Researcher: The target is the MaoC domain protein dehydratase from Pseudomonadota.

Target sequence: MKPGKTYEELEIGMSHENEHLVTEQDVMDFARVSGDFNPLHVDEEYAKTTVFGTRIAHGALTASFISAILGNDLPGPGAIFTEMNMRFKRPVKIGSKVLVRAEVSEKQDRLNRVTLAVKCSVDDKIVIQGEAKVMVPSSAKK

Starting minibinder sequence: SREDLFVETLTKPVGLPRSDLETFLAMMLARHRRRNPDAVAETEWTETPDEVVGVMRIYRLRS

Modeller: However plausible they seem, the structures and binding effects described here are computed, not measured.

Researcher: What does R31N, in the binder's first helix, do?

Modeller: It is predicted to impair binding severely. Arg31 hydrogen-bonds to the target's Ser67, whereas the mutant has no reliable placement on the target. Asparagine is shorter and uncharged, but it is unclear whether losing that bond is the cause.

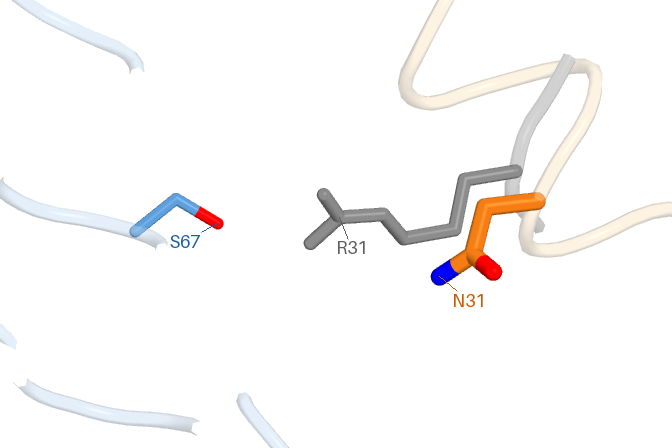
R31N overlaid on the earlier pose near target Ser67, with the old side chain gray, the new one orange and the target blue. In every panel, a dashed line is a polar contact in that particular model; the text goes by what most predictions agree on, which may be fewer bonds.

Researcher: And S19L, in the same helix?

Modeller: This replacement is also predicted to impair binding greatly. Ser19 only grazes the target's Asp36 and Asn38, and with leucine no dependable binding mode emerges. A larger, greasy side chain may be a poor neighbour for those polar residues.

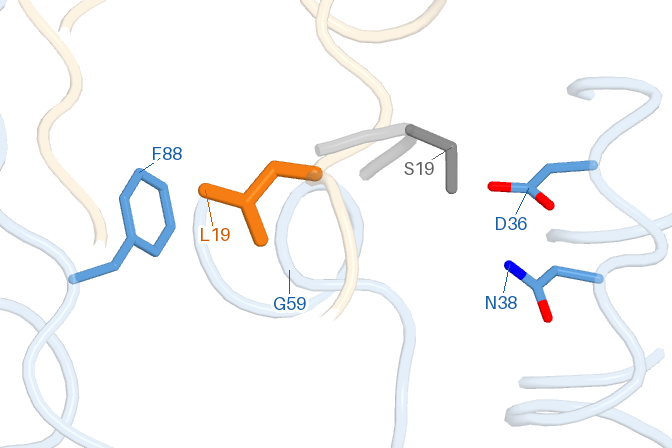
S19L with target Asp36, Asn38, Gly59 and Phe88.

Researcher: What about L16E, in the loop before that helix?

Modeller: Predicted binding is sharply impaired. Leu16 rests against the target's Phe52 and Pro91, while the mutant's position is uncertain. Those nonpolar rings probably offer a carboxylate nothing in return for the water it would shed.

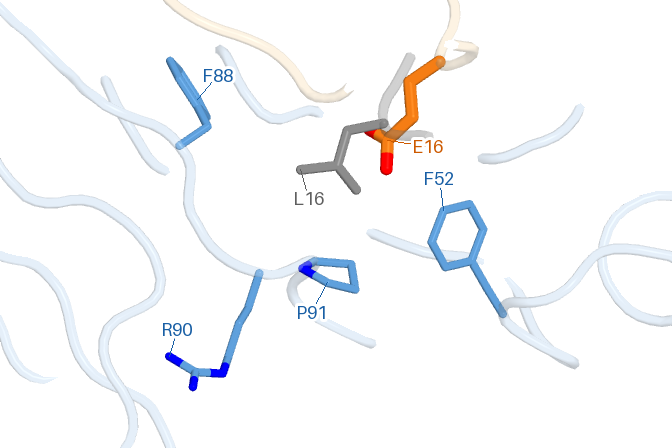
L16E overlaid on the earlier pose, with target Phe52, Phe88, Arg90 and Pro91.

Researcher: How does P13F, in the binder's first strand, fare?

Modeller: It is predicted to impair binding by a wide margin. Pro13 lies against the target's Phe88, and the mutant cannot be placed with confidence. Phenylalanine may be too bulky here, or proline's restraint on the backbone may matter.

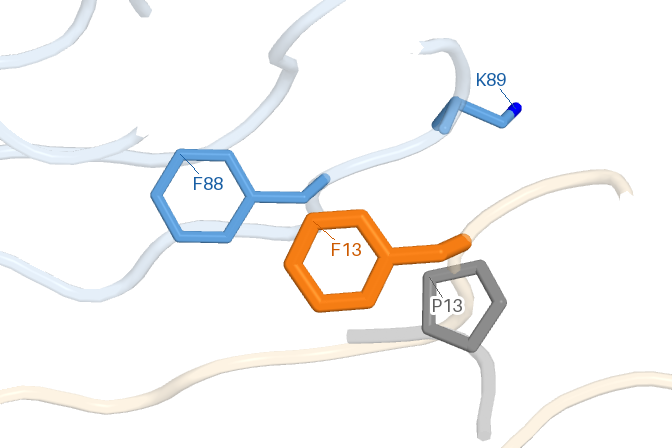
P13F with target Phe88 and Lys89.

Researcher: Back in the helix, what happens with D20Q?

Modeller: The prediction is a large impairment of binding. Asp20 hydrogen-bonds to the target's His41 and the backbone of Gly59, and nestles against His58 and Gly59. Glutamine removes a negative charge close to the target's Asp36, yet yields no trustworthy complex. I infer that the short carboxylate's fit outweighs any repulsion.

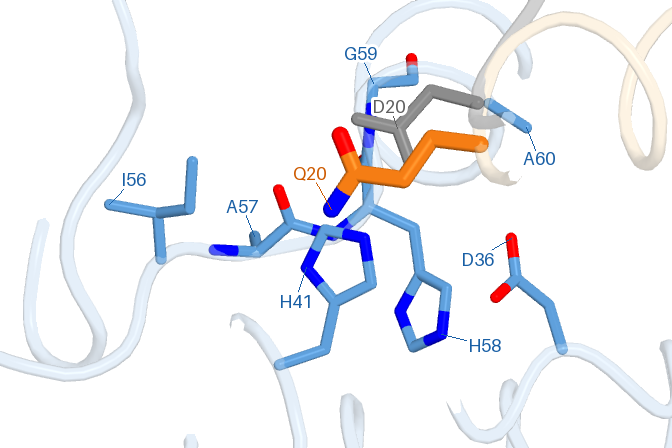
D20Q overlaid on the earlier pose, with target Asp36, His41, His58 and Gly59.

Researcher: And D20W at the same position?

Modeller: Tryptophan, too, is predicted to impair binding heavily, leaving no settled arrangement. Its large ring cannot accept hydrogen bonds as aspartate does. Both replacements suggest a site suited to a small polar group.

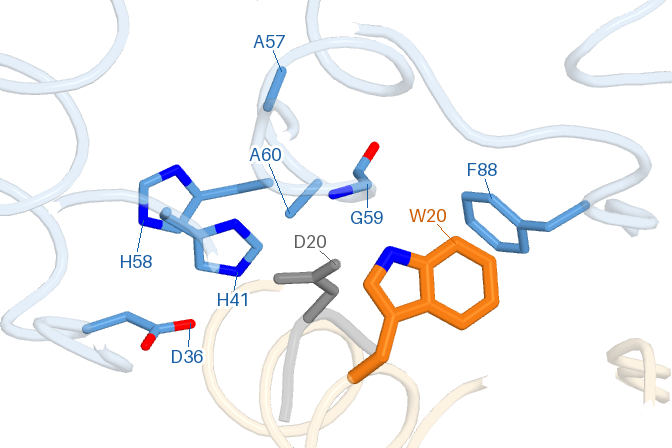
D20W with target Asp36, His41, His58, Gly59 and Phe88.

Researcher: What does P17L do in the loop?

Modeller: It is predicted to impair binding strongly. Pro17 sits against the target's Leu40 and Ile56, and the mutant has no convincing placement. Leucine is also nonpolar, so proline's compact shape or rigidity may be what counts.

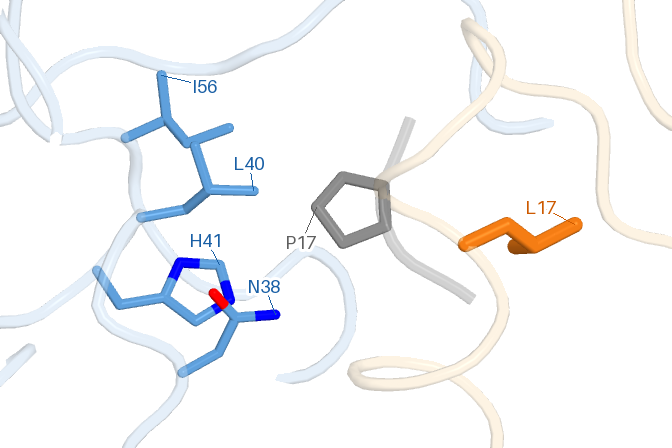
P17L with target Asn38, Leu40, His41 and Ile56.

Researcher: How about T23D, in the helix?

Modeller: In this sequence it is predicted to impair binding greatly, so the starting design remains the current lead. Thr23 touches the target's Ala60, but the mutant's contacts cannot be assigned. Aspartate gives up a methyl group and adds a charge, though the contacts do not establish why that costs so much here.

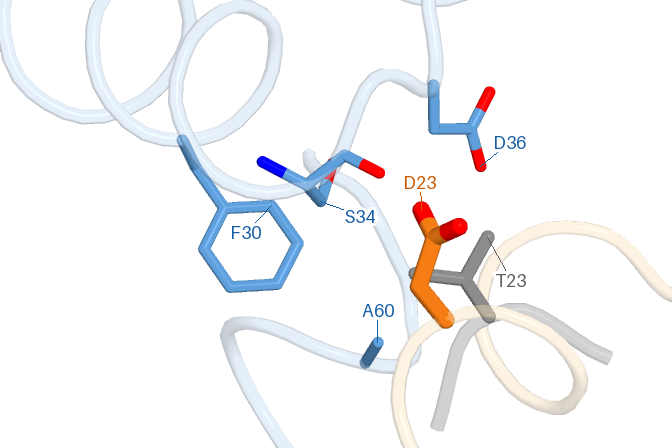
T23D overlaid on the earlier pose, with target Phe30, Ser34, Asp36 and Ala60.

Researcher: What happens with E8L, in the first strand?

Modeller: It is predicted to improve binding greatly, and this mutant becomes the current lead. The strand pairs with a target strand through backbone hydrogen bonds, and both Glu8 and Leu8 lean on the target's Met84. Leucine is probably a better partner for that nonpolar side chain. A salt bridge also appears between binder Glu51 and target Arg87, and may contribute.

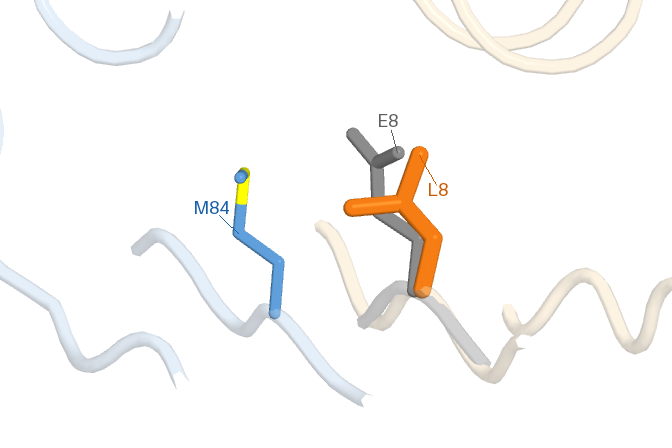
E8L with target Met84.

Researcher: With Leu8 carried forward, what does V7I do next door?

Modeller: Predicted binding is essentially unchanged, so Val7 stays. Both residues make backbone hydrogen bonds to the target's Thr82 and Met84, and isoleucine adds a contact with its Glu83. The backbone pairing seems to matter more than the extra carbon.

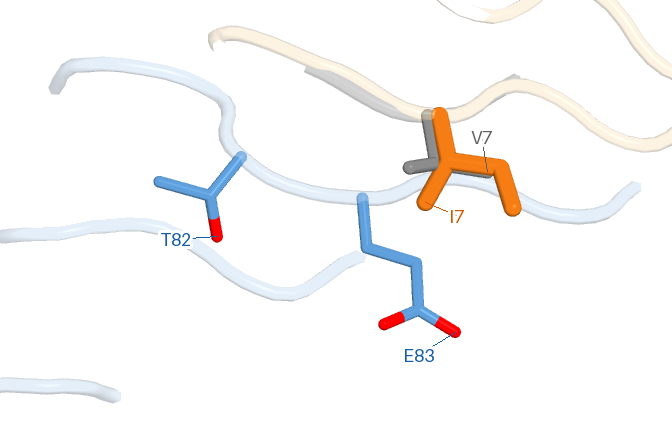
V7I with target Thr82 and Glu83.

Researcher: And R31E, in the helix?

Modeller: It is predicted to leave binding about the same, and Arg31 is kept. The hydrogen bond to the target's Ser67 disappears, and glutamate finds no lasting contact. That bond therefore looks dispensable in the current lead. The asparagine mutant lacks Leu8, so the two replacements are not directly comparable.

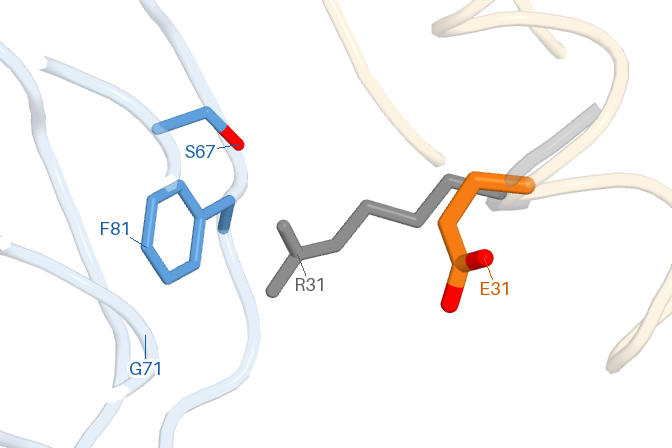
R31E with target Ser67, Gly71 and Phe81.

Researcher: What about L21V, also in the helix?

Modeller: No real change in binding is predicted, and the current lead keeps Leu21. Leucine and valine both reach the target's Phe88, which suggests that either aliphatic side chain serves.

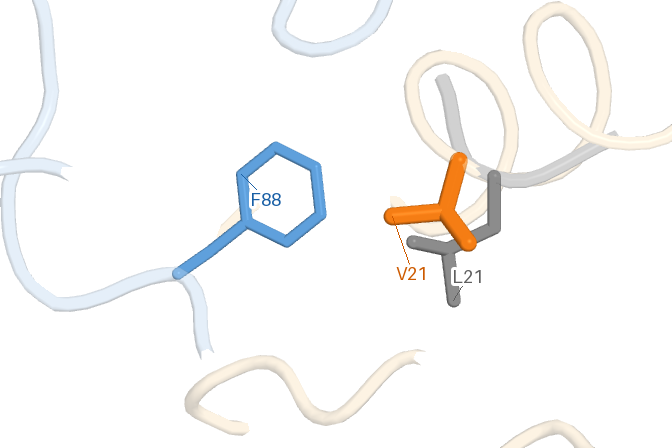
L21V with target Phe88.

Researcher: Returning to the strand, how does L8V fare?

Modeller: Binding is expected to stay much as it is, so Leu8 remains. Valine preserves the contact with target Met84, apparently supplying enough nonpolar surface. Binder Val7 gains a contact with target Glu83, and binder Thr9 a hydrogen bond to target Asn85, without net benefit.

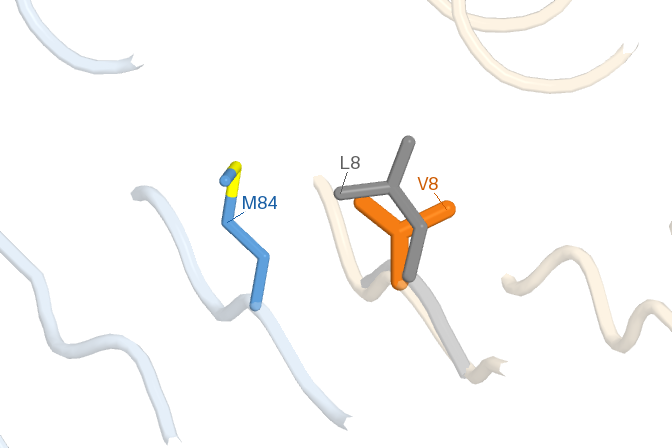
L8V with target Met84.

Researcher: And L8F?

Modeller: This one is predicted to impair binding and is not kept. Phenylalanine touches the target's Met86 as well as the Met84 that leucine meets, so lost contact is not the explanation. Its rigid ring may fit less comfortably than a smaller aliphatic group.

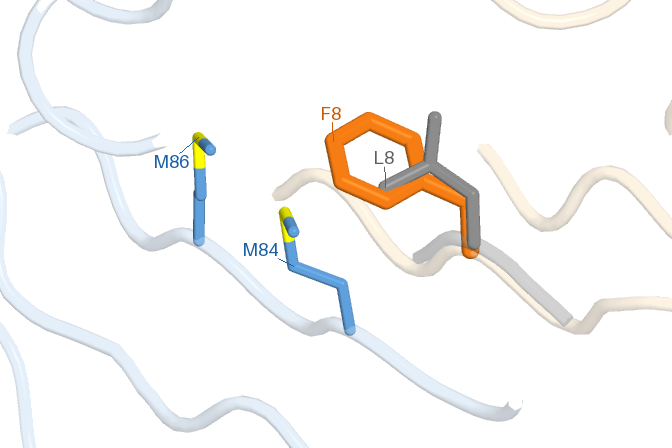
L8F with target Met84 and Met86.

Researcher: What does T23D do in the helix of the current lead?

Modeller: Here it is predicted to improve binding, making the mutant with Leu8 and Asp23 the current lead. Thr23 touches the target's Phe30 and Ala60, whereas Asp23 lies against its Asp36, despite their like charges. Binder Asp20 is no longer close to that Asp36, and loses its hydrogen bond to target His41 and its contact with His58. Meanwhile binder Leu16 gains the target's Phe88 and Arg90. The benefit may come from this resettling, since Asp23's own contacts do not explain it. The same replacement thus has opposite predicted effects with Glu8 and Leu8.

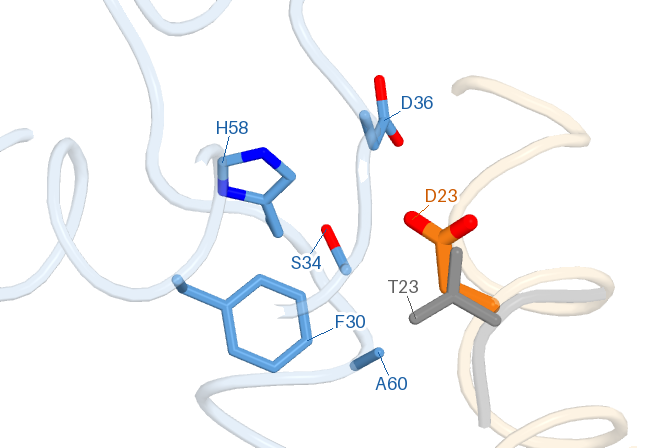
T23D with target Phe30, Ser34, Asp36, His58 and Ala60.

Researcher: What follows from P17I, in the loop?

Modeller: Isoleucine is predicted to impair binding, so Pro17 stays. It keeps proline's contact with target Leu40 but loses Ile56, and binder Leu16 parts from the target's Phe88, Arg90 and Pro91. Together with the leucine mutant, this suggests that proline shapes the loop and positions its neighbour.

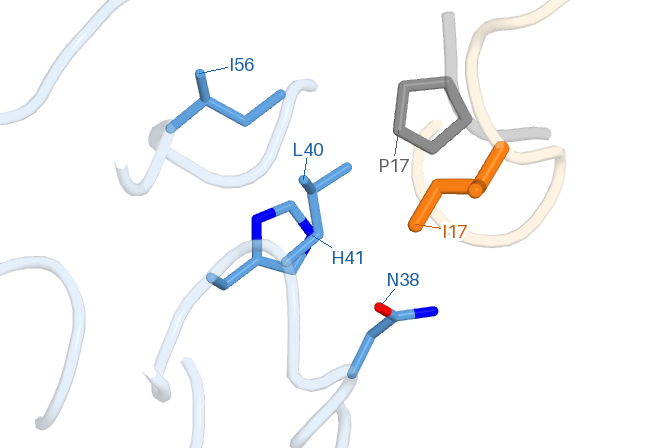
P17I with target Asn38, Leu40, His41 and Ile56.

Researcher: Which design is best overall?

Modeller: The one carrying E8L and T23D, which together are predicted to improve binding greatly over the start, with a confidently modelled interface.

Final sequence: SREDLFVLTLTKPVGLPRSDLEDFLAMMLARHRRRNPDAVAETEWTETPDEVVGVMRIYRLRS

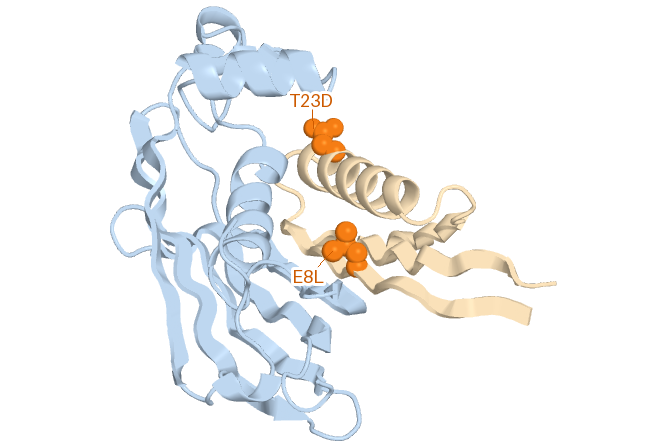
The whole final complex, with the target pale blue, the binder pale orange, and binder Leu8 and Asp23 as orange spheres.

Researcher: What does this target want from a binder?

Modeller: The predictions favor a binder strand whose Val7, Thr9 and Thr11 pair with the backbone of the target's Thr82, Met84, Met86 and Phe88. Binder Phe6 and Leu10 add nonpolar contact along it, and position 8 does best with leucine or valine against target Met84, rather than glutamate or phenylalanine.

In the binder's loop, they favor nonpolar Leu16 against target Phe52 and Pro91, and Pro17 against target Leu40 and Ile56. The helix is best served by small polar residues at 19 and 20, beside target Asp36 and Gly59, and an aliphatic residue at 21 against target Phe88. Binder Phe24, Met27 and Met28 supply further nonpolar contact, though no mutant tests them. Aspartate at 23 is favored only with Leu8 present, and in that setting position 31 tolerates either charge.

The predictions argue against replacing Pro17 with leucine or isoleucine and, at least in the starting sequence, against bulk at 13, 19 or 20, glutamate at 16 and asparagine at 31.